The target was a tail fiber assembly protein from Enterobacteriaceae.

Target sequence: MPSWVDVPSPTKAQLSRLAGAEKERQRTKAEDVIVPLARAVKYGMATLDEKTRLEHWEKYSVLLSRVNPDDAPDIEWPVMPEFL

Starting binder sequence: SKSEAEKIIEKFRKLLLKWYKEGKISLSEAQYILNLIEDMASGYEVDPDNPDVSFFNYIEDNLKYYLRYLQANLSPDEIEEFKKLVEELKKAQ

All structures and effects on binding described here were computational estimates, untested by experiment.

The first candidate carried Leu34Met and Glu38Arg in the binder's second helix, where Leu34 lay against target Phe83 and Glu38 formed a salt bridge with target Lys29. With these substitutions, the target was predicted to find the binder a much looser partner. No reliable complex emerged, and the starting design remained the parent. Placing arginine near a lysine may have replaced attraction with repulsion.

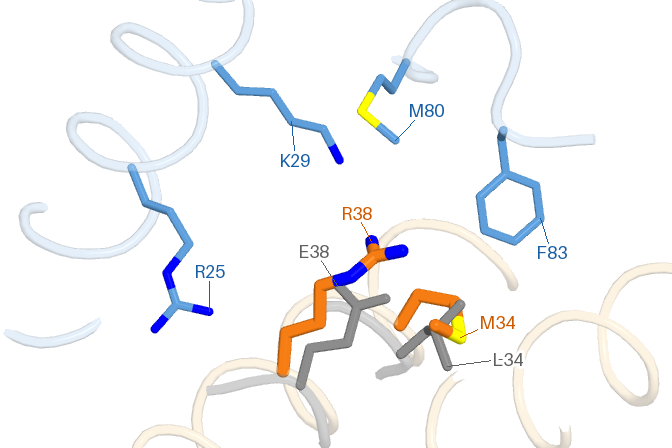
Glu38Arg and Leu34Met beside target Arg25, Lys29, Met80 and Phe83, with old side chains in gray, new ones in orange and target residues in blue. Here and below, any dashes link polar atoms that lie close in one sampled model; some don't hold up in repeat predictions, and the text doesn't count them.

Leu27Phe was paired with Val46Ala. Binder Leu27 nestled among target Val79, Phe83 and Leu84, while Val46, in a loop, made no lasting contact. Under this variant, the modelled interaction was strongly disfavoured. The binding arrangement was uncertain, but a rigid ring may have crowded a patch that accommodated leucine.

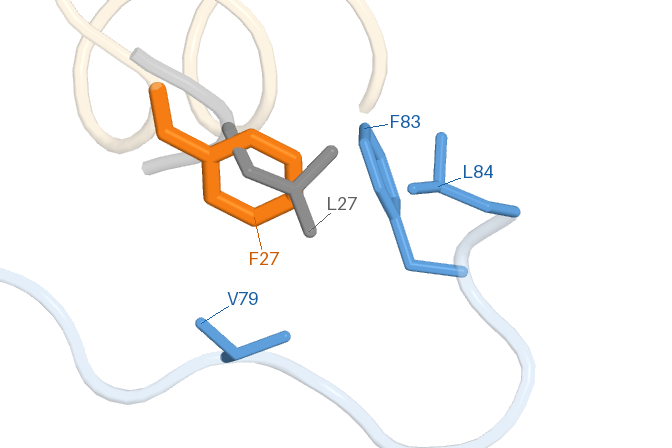
Leu27Phe with target Val79, Phe83 and Leu84.

The next candidate combined Tyr32Trp with Tyr44Glu, replacing binder rings that rested on target Glu22 and Trp77, and on target Arg25, respectively. When both were applied, contact was expected to weaken sharply. The binder could not be placed with confidence, leaving extra bulk at 32 and the lost ring at 44 as possible causes.

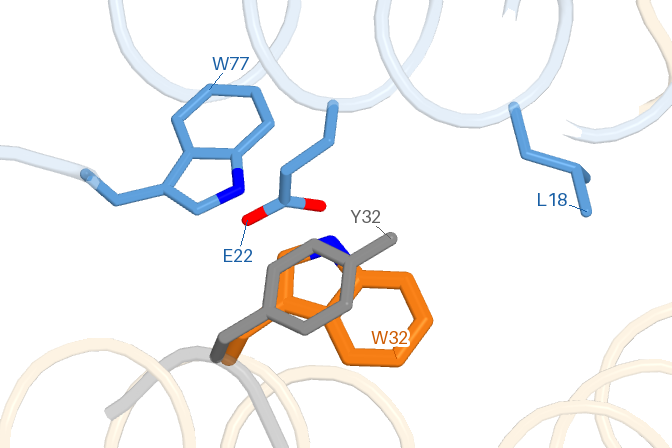
Tyr32Trp with target Leu18, Glu22 and Trp77.

Tyr32Phe removed the hydroxyl from that same ring beside target Glu22 and Trp77, and Val46Arg charged the noncontacting loop position. Compared with the parent, the pair was predicted to reduce affinity. Phe32 kept both neighbours, Arg46 found no stable partner, and binder Tyr65 reached target Pro73. These contacts did not explain the decline.

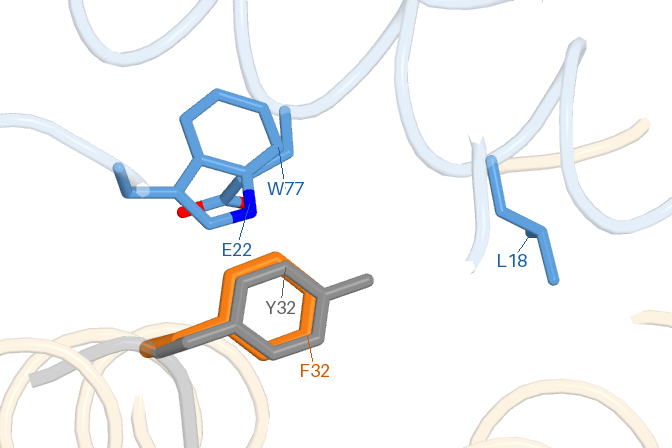
Tyr32Phe with target Leu18, Glu22 and Trp77.

Gln31Arg, Phe55Tyr and Arg68Lys came together. Binder Gln31 hydrogen-bonded to the backbone of target Pro78 and Met80 and touched Val79 and Phe83; Phe55 met target Leu18, and Arg68 bonded to target Ser9. The computed verdict was a probable, severe impairment. No dependable model resulted, though arginine may have been unable to reproduce glutamine's fit against the backbone.

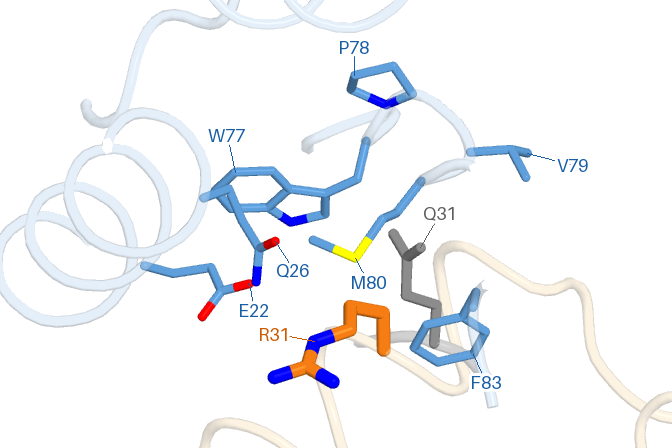
Gln31Arg with target Pro78, Val79, Met80 and Phe83.

Asp39His was tested with Asp61Glu. Binder Asp39 formed a salt bridge with target Arg25 but also sat near the like charge of Glu22, while Asp61, in the third helix, only grazed target Val7. Once these substitutions were made, the predicted interaction was badly undermined. The complex was poorly defined; histidine may have surrendered the salt bridge without fitting well enough to compensate.

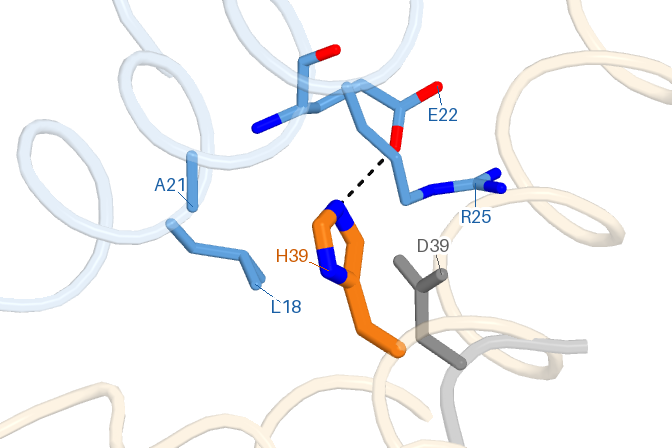
Asp39His with target Ala21, Glu22 and Arg25.

Another candidate introduced Tyr44Lys, Phe55Lys and Lys83Leu, at binder positions touching target Arg25, Leu18 and Trp4, respectively. The target was expected to find this a looser partner. Leu83, in the fourth helix, stayed against Trp4, but neither new lysine held a contact. Elsewhere, binder Asn35 shifted from target Glu22 to Gln26, among other rearrangements. Exchanging two aromatic rings for flexible, charged chains probably cost useful packing.

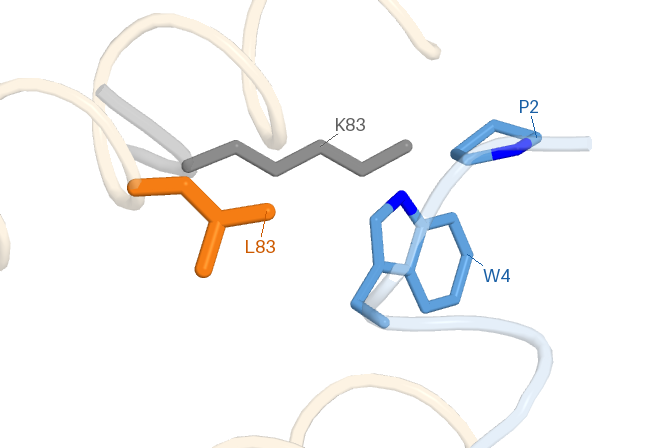
Lys83Leu with target Pro2 and Trp4.

Ser28Asn and Lys83Tyr altered a serine that hydrogen-bonded to the backbone of target Trp77 and the lysine beside target Trp4. Under this pair, binding was predicted to be disfavoured. The model was inconclusive about placement, although a close approach to the backbone might have suited serine better than the larger asparagine.

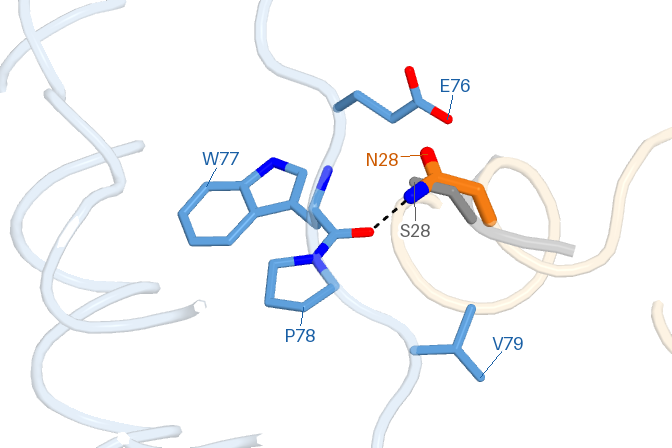
Ser28Asn with target Glu76, Trp77, Pro78 and Val79.

Asp61Tyr and Lys64Leu made the third helix more hydrophobic where it skimmed target Val7 and leaned on target Trp4. When they were applied, the modelled contact weakened. Without a trustworthy complex, the reason remained unclear, but added hydrophobicity did not appear sufficient here.

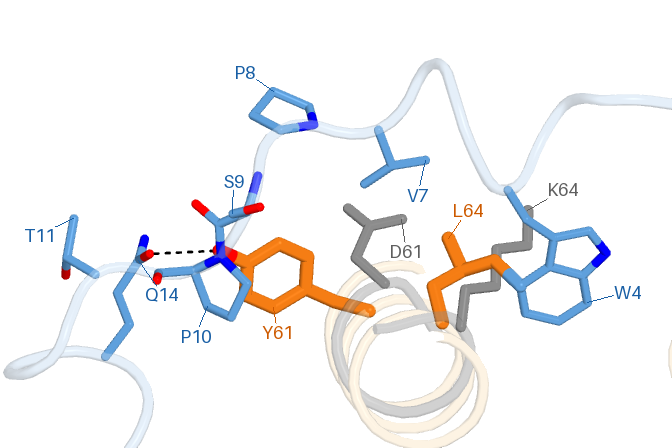
Asp61Tyr and Lys64Leu with target Trp4, Val7, Pro8 and Pro10.

Leu34Glu and Lys64Glu placed acids at binder positions adjoining target Phe83 and Trp4. Relative to the parent, they were predicted to reduce affinity greatly. No convincing arrangement was found. Carboxylates are costly to bury and interact poorly with aromatic faces, which could have mattered at either site.

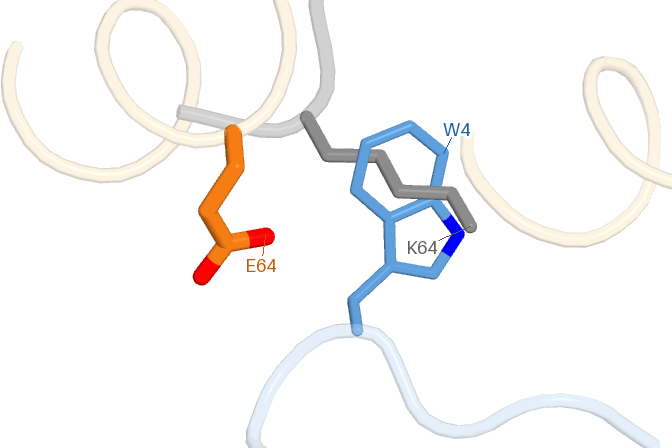
Lys64Glu with target Trp4.

Asn35Asp, Tyr44Trp and Phe56Tyr followed. Binder Asn35 hydrogen-bonded to target Glu22, Tyr44 rested on target Arg25, and Phe56 had no consistent contact. The prediction was a probable impairment, and a large one. The geometry was unresolved, but aspartate would plausibly have repelled the glutamate that asparagine had bonded to.

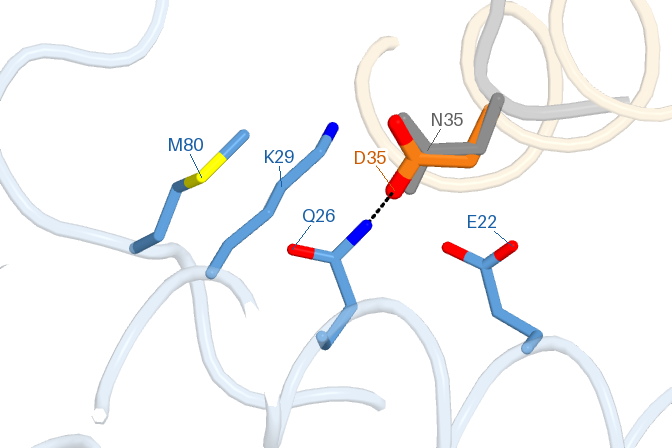
Asn35Asp with target Glu22, Gln26 and Lys29.

Leu36Phe, Asp61Asn and Lys83Arg changed binder residues that met target Leu18, brushed Val7 and touched Trp4, respectively. Once they were made, the computed interaction was undermined. The binder's position was too uncertain to show which substitution was responsible.

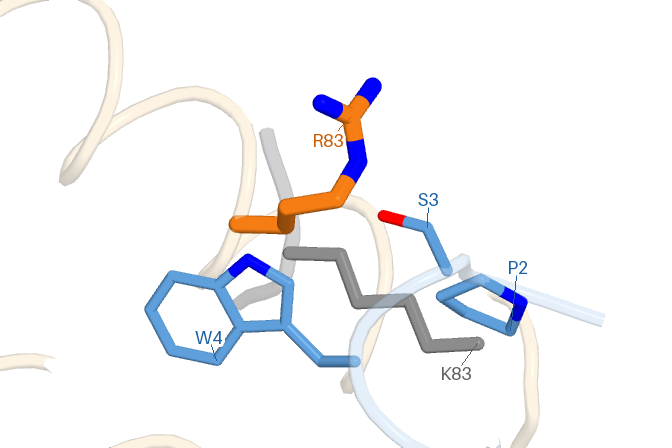
Lys83Arg with target Pro2, Ser3 and Trp4.

Leu34Phe and Asp39Glu enlarged the binder residues facing target Phe83 and the target's Glu22 and Arg25. The target was predicted to find this an essentially unchanged partner, and the starting design stayed the parent. Phe34 still met Phe83, while Glu39 kept both the salt bridge and the like-charge neighbour and added a hydrogen bond to target Gln26. Elsewhere, binder Leu17 gained target Leu84, but Leu36 lost target Leu18 and Gln31 lost its bond to target Pro78. Gains and losses may have cancelled.

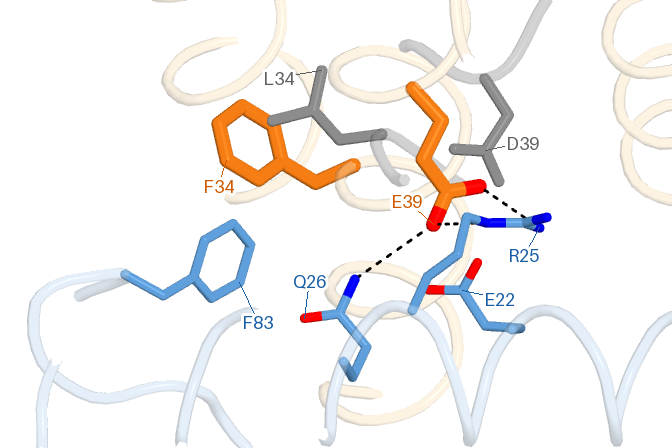
Asp39Glu and Leu34Phe with target Glu22, Arg25, Gln26 and Phe83.

Asp39Gln and Asp61Asn neutralised the binder acids beside target Arg25 and Val7. Under this variant, the predicted interaction was heavily disfavoured. With no credible complex, the cause could only be inferred: relieving repulsion from target Glu22 with a polar amide may not have repaid the lost salt bridge.

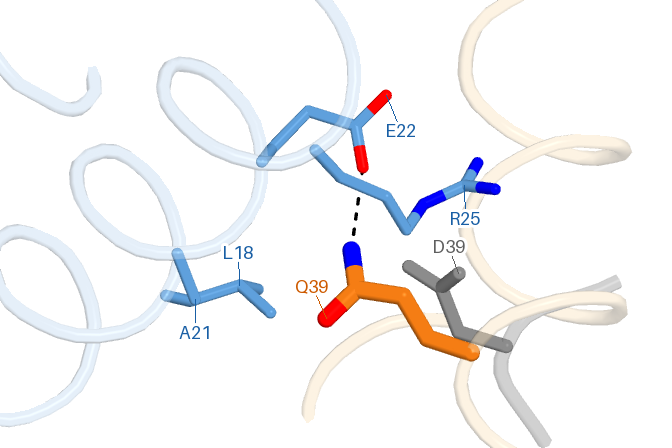
Asp39Gln with target Ala21, Glu22 and Arg25.

Asn62Phe and Tyr65Trp lay one turn apart on the binder's third helix, where the old residues touched target Leu18 and Pro10, respectively. When both were applied, contact was expected to strengthen greatly, and this candidate became the parent. Phe62 spanned target Pro10, Leu15 and Leu18. Trp65 reached target Val7, Ser9, Pro10, Leu15 and Pro73 and hydrogen-bonded to Ser9. Together, the larger rings probably filled an underused hydrophobic surface, outweighing the loss of hydrogen bonds from binder Gln31 to target Pro78 and from Asn35 to target Glu22.

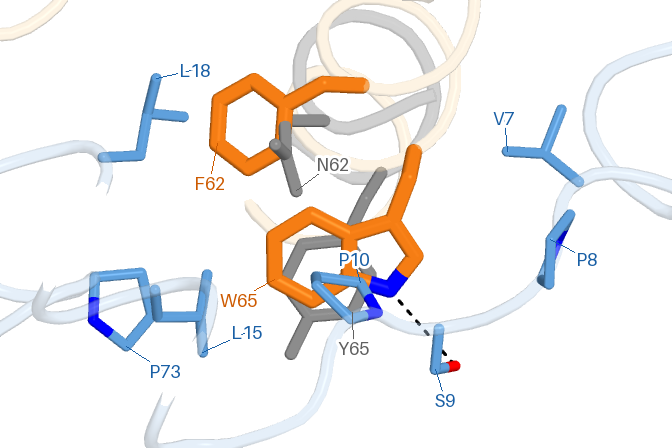
Tyr65Trp and Asn62Phe with target Val7, Ser9, Pro10, Leu15, Leu18 and Pro73.

Arg13Lys, Asn35Gly and Asp39Met were then added. In the new parent, Arg13 of the first helix touched target Phe83 and bonded to its backbone, Asn35 lay against target Gln26, and Asp39 remained near target Glu22 and Arg25. Compared with that parent, the trio was predicted to enhance affinity, and it was carried forward. Lys13 kept arginine's contacts, Gly35 only skimmed Glu22 and Arg25, and Met39 lay across target Ala21, Glu22 and Arg25. Binder Gln31 regained its bond to target Pro78, Tyr32 bonded to the backbone of target Ala19, and Glu38 exchanged target Lys29 for Arg25. Methionine may have removed repulsion while offering nonpolar packing that histidine and glutamine could not, and glycine may have made room, although no substitution was isolated.

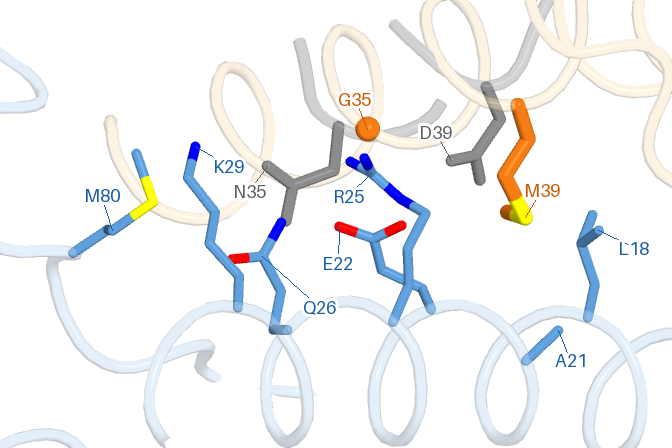
Asp39Met and Asn35Gly with target Ala21, Glu22, Arg25 and Gln26.

Arg68Lys was paired with Glu80Lys. Binder Arg68 now hydrogen-bonded to the backbone of target Trp4 and Val7, whereas Glu80 made no persistent contact. The computed result was a probable wash, and the parent was retained. Lys68 merely brushed target Val5, and Lys80 found no lasting partner, suggesting that arginine's bonds were dispensable in this background.

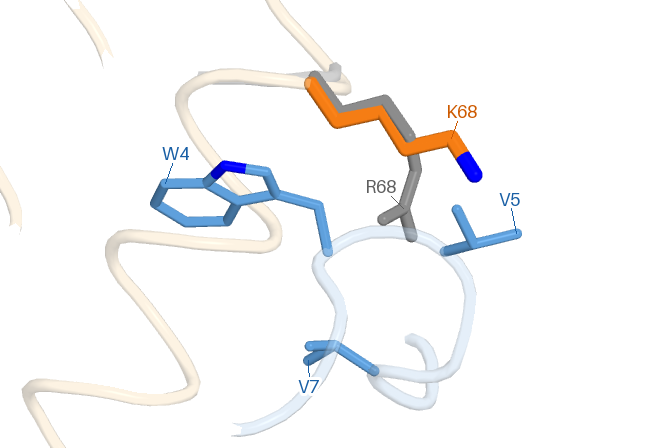
Arg68Lys with target Trp4, Val5 and Val7.

The best design therefore carried Arg13Lys, Asn35Gly, Asp39Met, Asn62Phe and Tyr65Trp. Its interface was modelled with confidence, and it was predicted to bind far better than the starting design.

Final binder sequence: SKSEAEKIIEKFKKLLLKWYKEGKISLSEAQYILGLIEMMASGYEVDPDNPDVSFFNYIEDFLKWYLRYLQANLSPDEIEEFKKLVEELKKAQ

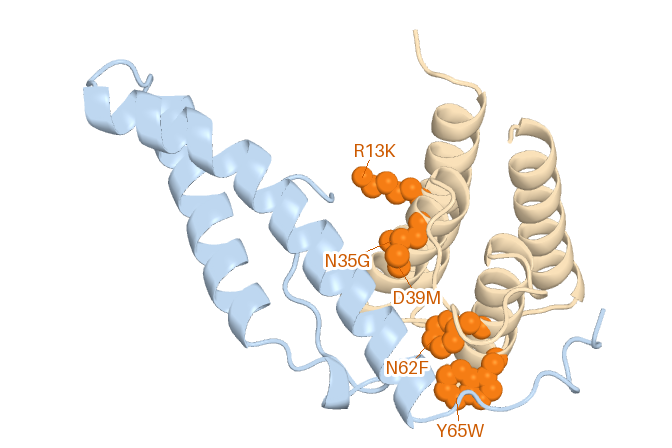
The whole final complex, with the target in pale blue, the binder in pale orange and side chains that differ from the start as orange spheres.

Overall, the predictions favoured large aromatic residues at binder positions 62 and 65, covering target Pro10, Leu15, Leu18 and Pro73. Beside the target's Ala21, Glu22 and Arg25, they favoured flexible, nonpolar methionine at 39 together with glycine at 35. The target's C-terminal loop was held by binder Leu17, Leu27 and Leu34 around Phe83, with phenylalanine also tolerated at 34, and by backbone hydrogen bonds from Lys13, Ser28 and Gln31. Binder Tyr32 lay against target Glu22 and Trp77, Glu38 paired with target Arg25, and Lys64, Leu67, Ile79 and Lys83 surrounded target Trp4.

The predictions disfavoured candidates that put acids against target Phe83 and Trp4, introduced like charges beside target Glu22 or Lys29, enlarged binder positions 27, 28, 31 or 32, placed histidine or glutamine at 39, or swapped the rings at 44 and 55 for charged chains. Because every candidate combined substitutions, these preferences were better supported for the combinations than for any single residue.